Engineering an antibody Fv against DsrE

The target was the putative sulfurtransferase DsrE from Pseudoalteromonas.

Target sequence: MANIIISYHASVTAHDSLQHLLRFTKSALALGHTVSGVFLYQDAVFHASNHFSLPSDELQVTDIWQSLADLGIKLTLCVTAAEKRGLDITSCEPFEVAGLAEFAMDASKADKWVQIK

Starting antibody sequence: VH: QVQLVQSGAEVKKPGASVKVSCKASGYNITKHRLNWMRQAPGQGLEWMGWITRIVDFATYADKFQGRVTFTLDTSISTAYMELSRLRSDDTAVYYCARFTSSYGRPRIDYWGQGTLVTVSS VL: DVVMTQSPLSLPVTLGQPASISCRSSQSLLNIYGDSYLHWYLQKPGQSPQLLIYLASNRASGVPDRFSGSGSGTDFTLKISRVEAEDVGVYYCMQDLQQPLTFGQGTKLEIK

All structures were computer models, and all effects on binding were predicted from them rather than measured.

The first round combined H:S101R and L:Y33W (H: and L: mark the antibody's heavy and light chains, each numbered sequentially), and the variant ranked far lower than the starting design. H:Ser101 had hydrogen-bonded to the backbone of target Ala69, while L:Tyr33 lay against target Ser36, Lys74 and Asp106. Both larger side chains may have crowded these sites, but the variant gave no reliable bound structure to inspect.

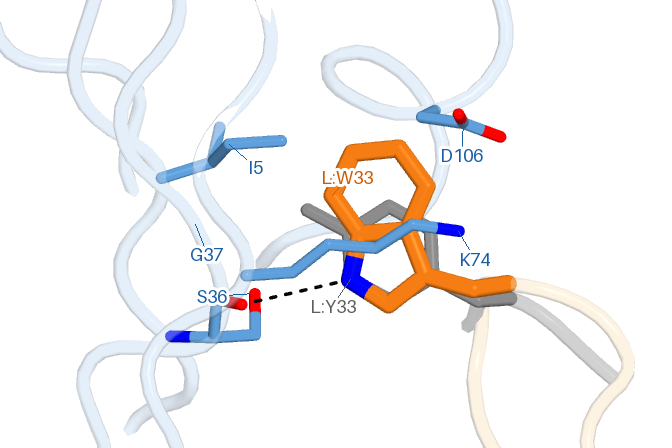
L:Y33W beside target Ser36, Lys74 and Asp106, with the old side chain gray, the new one orange and target residues blue. Dashes in these pictures mark polar contacts in a single prediction; the text goes by what most predictions agree on, which may be fewer bonds.

Round 2 paired H:D56W with L:Y33A, and predicted binding was much weaker. The backbone of H:Asp56 had hydrogen-bonded to target Lys26. Tryptophan removed a negative charge near that lysine, and alanine removed the aromatic ring of L:Tyr33. Either loss could explain why the antibody could no longer be placed with confidence.

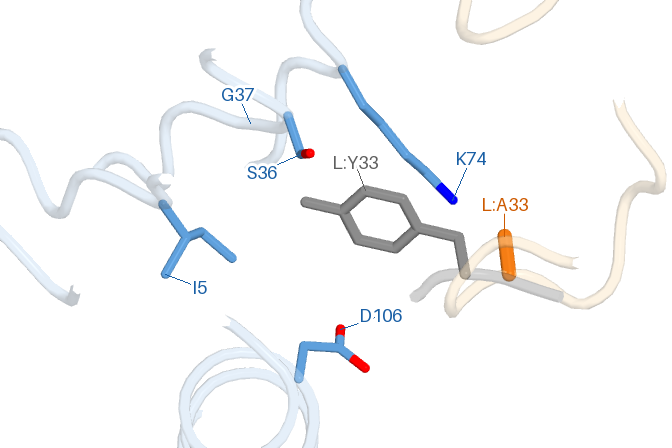
L:Y33A overlaid on the earlier complex, near target Ser36, Lys74 and Asp106.

With H:I54H and H:V55E, round 3 ranked far lower. H:Ile54 had touched target Ser67 and Leu71, and H:Val55 had touched target Lys26 and Leu71. No dependable complex emerged, plausibly because polar or charged groups make a poor cover for a leucine.

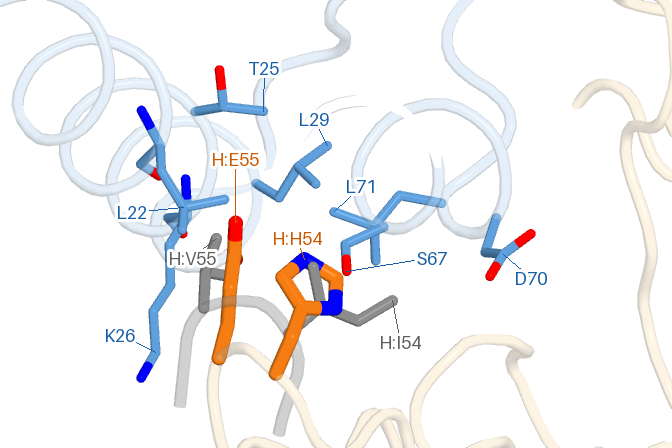
H:I54H and H:V55E with target Lys26, Ser67, Asp70 and Leu71.

Round 4 introduced H:R33K and H:S101A, and the variant was predicted to bind more tightly. H:Lys33 kept the arginine's contact with target Leu71 and added a hydrogen bond to its backbone. H:Ala101 gave up the serine's hydrogen bond and only grazed target Ala69, Asp70 and Gly72. The slimmer side chains may have fitted this helix end better, although their effects were not separated. This design became the parent sequence.

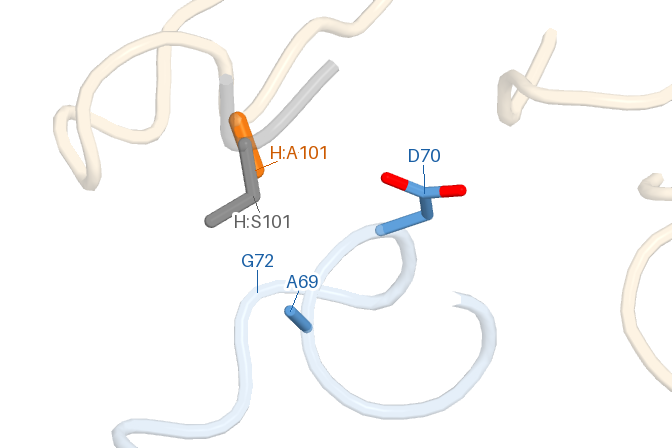
H:S101A beside target Ala69, Asp70 and Gly72.

In round 5, H:I54L and L:L97I dropped the design far below its parent. H:Ile54 had rested against target Ser67, Asp70 and Leu71, whereas L:Leu97 had no persistent target contact. Both replacements preserved hydrophobicity, so the lack of a well-defined complex suggested that side-chain branching mattered, either at the interface or within the antibody.

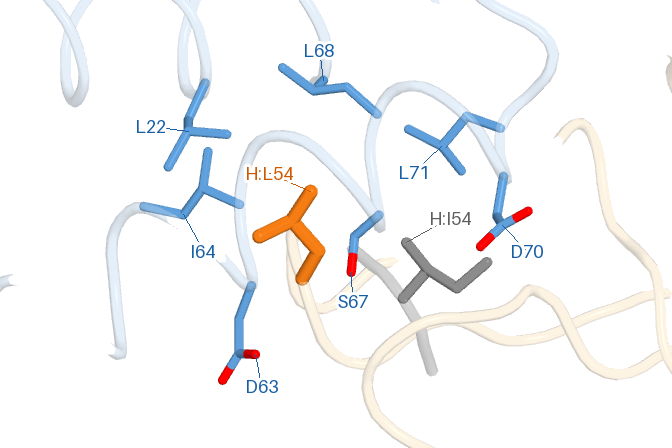
H:I54L among target Ser67, Leu68, Asp70 and Leu71.

Round 6 tested H:P106T with L:N31D and ranked higher. Neither original residue had consistently touched the target. Afterward, H:Thr106 just brushed target Gly72, L:Asp31 still lacked a steady partner, and H:Lys33 lost its hydrogen bond to target Leu71. These contacts did not explain the gain. Both replacements entered the parent sequence.

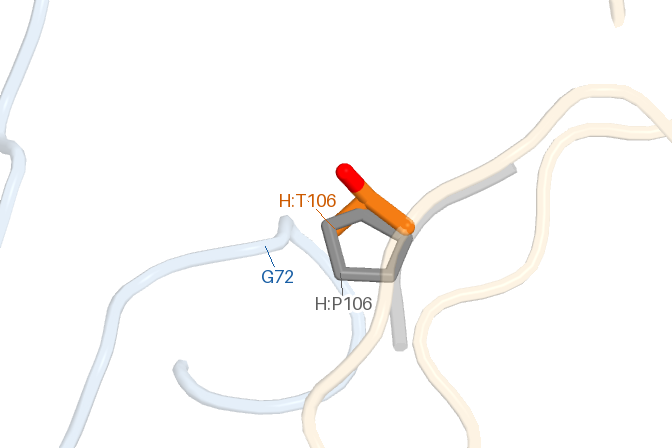
H:P106T near target Gly72.

The round 7 variant, carrying L:I32V and L:Y33T, was predicted to bind far more weakly. L:Ile32 had contacted target Ile5, Ser36, Asp106, Lys109 and Ala110, beside the surface covered by L:Tyr33. Shrinking both neighbors may have removed too much packing, though no trustworthy structure was available to confirm this.

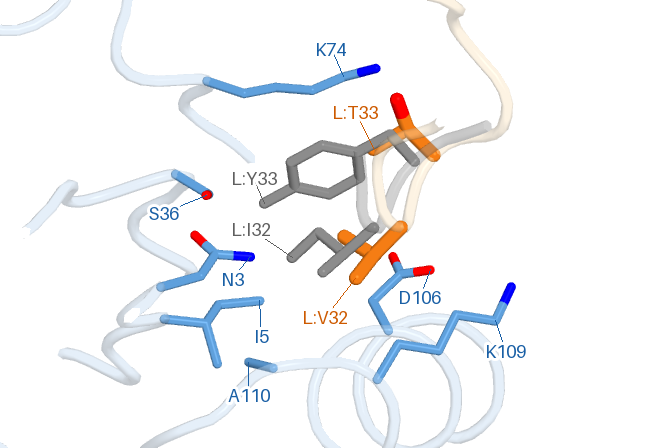
L:I32V and L:Y33T overlaid on the earlier complex, with target Ile5, Ser36, Lys74 and Asp106.

Round 8 brought in H:I54W and H:D56P, which ranked much lower and left the binding arrangement unresolved. Tryptophan may have been too bulky for the isoleucine's place against target Ser67, Asp70 and Leu71. Proline restricts the backbone and lacks an amide hydrogen, so it could have disturbed the loop's hydrogen bond to target Lys26.

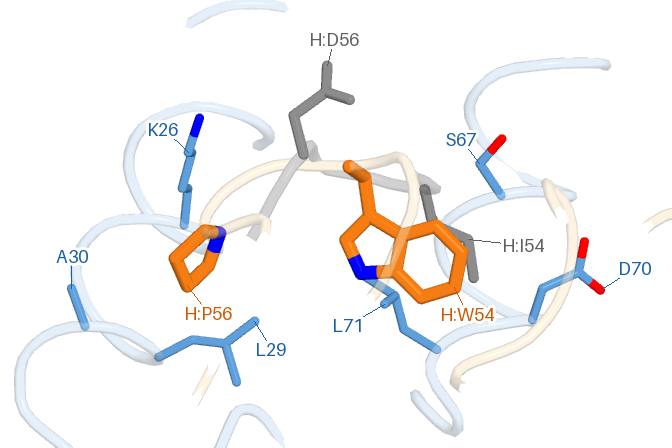
H:I54W and H:D56P superimposed on the earlier complex, near target Lys26, Ser67 and Leu71.

For H:K33R and H:F99M in round 9, predicted binding was far weaker. H:Lys33 and H:Phe99 had both pressed against target Leu71, and the variant found no convincing position. Arginine had been accommodated in the starting design, which cast suspicion on the loss of the rigid phenyl ring without isolating it.

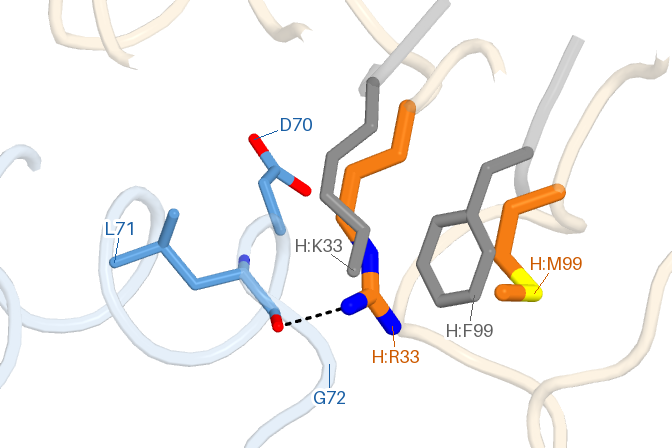
H:K33R and H:F99M around target Asp70, Leu71 and Gly72.

Round 10 combined H:V55E with H:A101W and ranked far below the parent sequence. H:Val55 had touched target Leu71 and made a backbone hydrogen bond to target Lys26, while H:Ala101 sat against target Asp70. The new contacts were uncertain, but as in earlier rounds, charge at H:55 or bulk at H:101 may have been hard to accommodate.

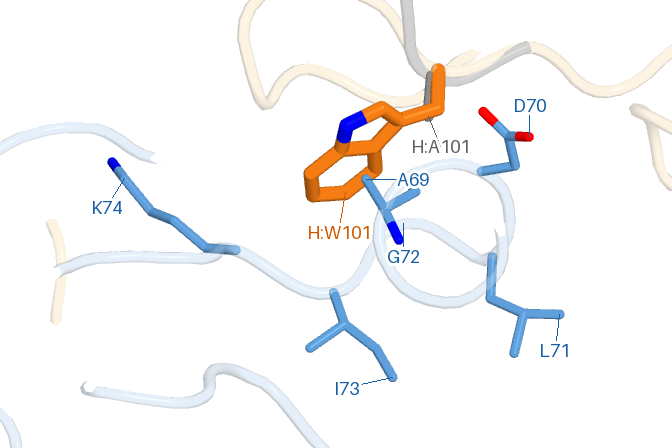
H:A101W overlaid on the earlier complex, beside target Ala69 through Lys74.

In round 11, H:F57W and L:I32Y gave much weaker predicted binding. H:Trp57 kept the phenylalanine's contact with target Ala30 but lost Leu29. L:Tyr32 exchanged target Ile5 and Ser36 for Asn3. A salt bridge formed between L:Asp31 and target Lys74, while the H:Asp56 backbone bond to target Lys26 disappeared. The larger aromatic groups seemingly cost more in hydrophobic fit than the ion pair returned.

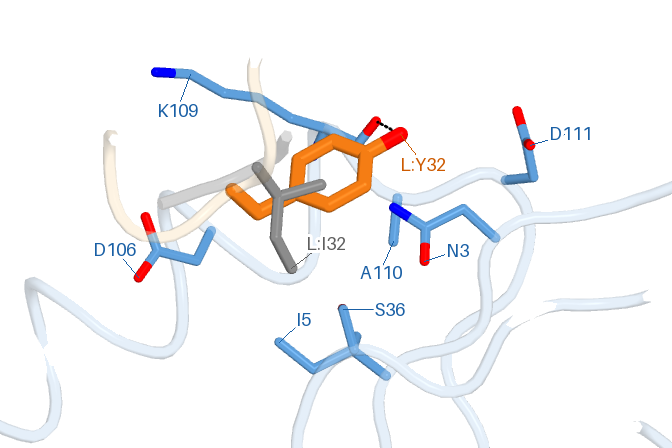
L:I32Y among target Asn3, Ile5, Ser36, Asp106 and Lys109.

Round 12 paired H:F57V with L:Y33T, and the design ranked higher. H:Val57 retained target Leu29 and Ala30 and also reached Lys26. L:Thr33 left target Ser36 and Asp106, hydrogen-bonded to Lys74 and touched Glu96.

The antibody also shifted on the target. H:Trp50 met target Leu29, and H:Thr59 and H:Lys33 hydrogen-bonded to the backbones of target Leu29 and Leu71, respectively. In exchange, H:Val55 and H:Asp56 lost their backbone bonds to target Lys26, and L:Ile32 left target Ile5. Smaller side chains may have permitted this reseating. Because L:Y33T had also appeared in round 7, its effect probably depended on the accompanying residues. Both replacements joined the parent sequence.

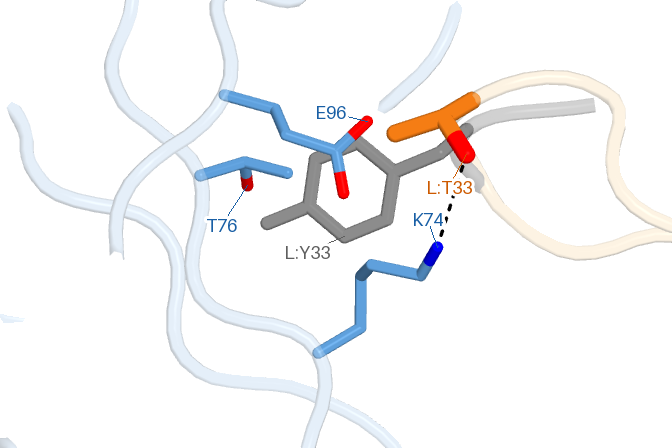
L:Y33T with target Lys74, Thr76 and Glu96, the old antibody overlaid on the new complex.

H:I54T and L:Q99S, in round 13, were predicted to weaken binding greatly. Threonine offered less hydrophobic surface to target Leu71 than isoleucine had. L:Gln99 had bonded to target Thr34 through its backbone, which serine could in principle also do. This hinted at the heavy-chain change, but the modeled complex was too uncertain to tell.

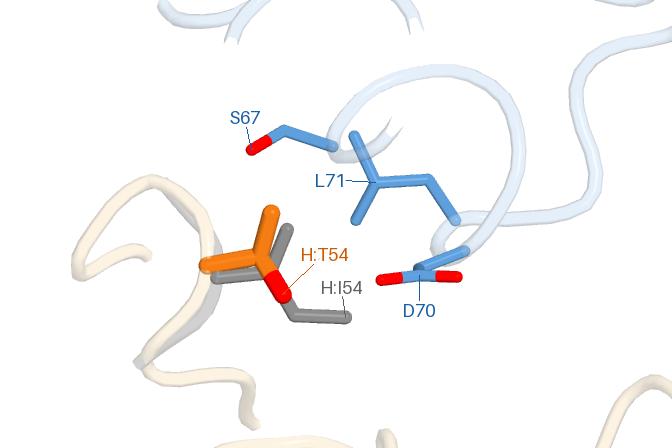
H:I54T superimposed on the earlier complex, beside target Ser67, Asp70 and Leu71.

Round 14 tried H:T52I and L:Y37D, and the variant ranked far lower, without a settled binding position. H:Thr52 had only skimmed target Leu71, as L:Tyr37 had target Lys74. Such light contacts did not account for so large a drop.

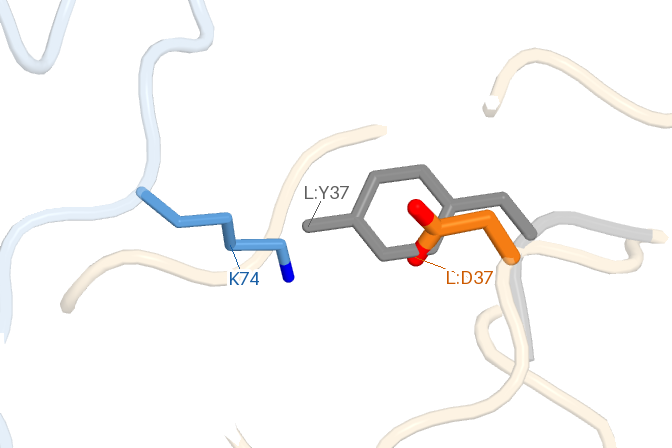
L:Y37D near target Lys74.

With H:V57I and L:T33V, round 15 ranked about level with the parent sequence, which was retained. H:Ile57 touched the same target Lys26, Leu29 and Ala30. L:Val33 stayed against target Lys74 and Glu96 without the threonine's hydrogen bond, and H:Asp62 gained contact with target Met1. Shape may therefore have mattered more than the hydroxyl, unless the changes offset one another.

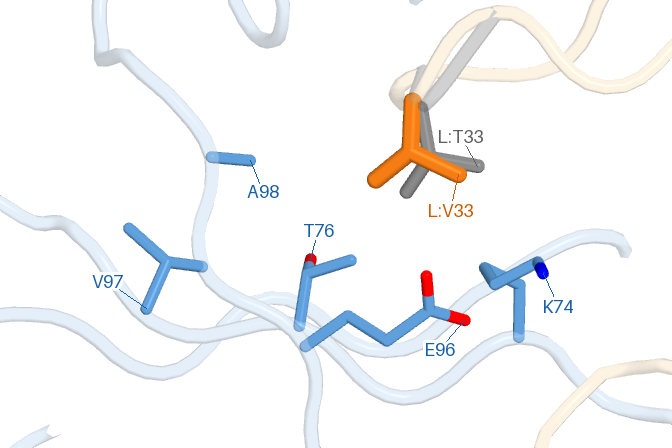
L:T33V beside target Lys74, Thr76 and Glu96.

The best design came from round 12 and ranked far higher than the start, with a confidently predicted interface. It carried H:R33K, H:F57V, H:S101A, H:P106T, L:N31D and L:Y33T.

Final sequence: VH: QVQLVQSGAEVKKPGASVKVSCKASGYNITKHKLNWMRQAPGQGLEWMGWITRIVDVATYADKFQGRVTFTLDTSISTAYMELSRLRSDDTAVYYCARFTASYGRTRIDYWGQGTLVTVSS VL: DVVMTQSPLSLPVTLGQPASISCRSSQSLLDITGDSYLHWYLQKPGQSPQLLIYLASNRASGVPDRFSGSGSGTDFTLKISRVEAEDVGVYYCMQDLQQPLTFGQGTKLEIK

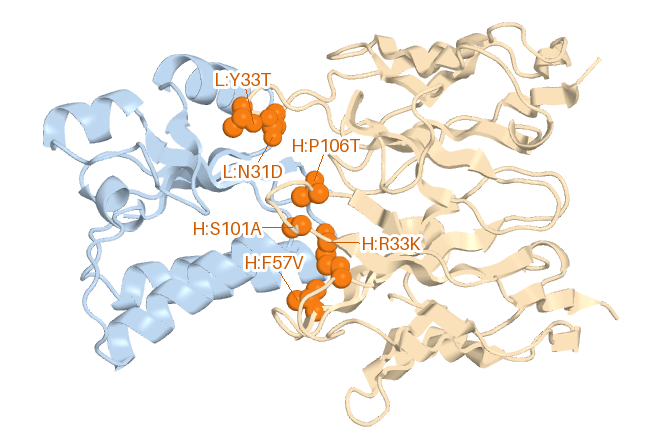
The whole final complex, with the target pale blue, the antibody pale orange and side chains that differ from the start as orange spheres.

Overall, the predictions favored a close, largely hydrophobic enclosure of target Leu71 by H:Ile54, H:Val55 and H:Phe99, with H:Lys33 bonding to its backbone and a small residue at H:101 beside target Asp70. At target Leu29 and Ala30, they favored valine or isoleucine at H:57, supported by H:Trp50 and H:Thr59. Target Lys74 was best matched by salt bridges from L:Asp31 and L:Asp35 and a compact, branched residue at L:33. This arrangement kept L:Ile32, which came to rest against target Phe39, Ala98, Glu102 and Phe103.

The predictions disfavored every variant that replaced H:Ile54 or L:Ile32, along with those carrying glutamate at H:55, tryptophan or proline at H:56, methionine at H:99, or a large side chain at H:101. Because all replacements came in pairs, these preferences describe combinations more securely than single residues.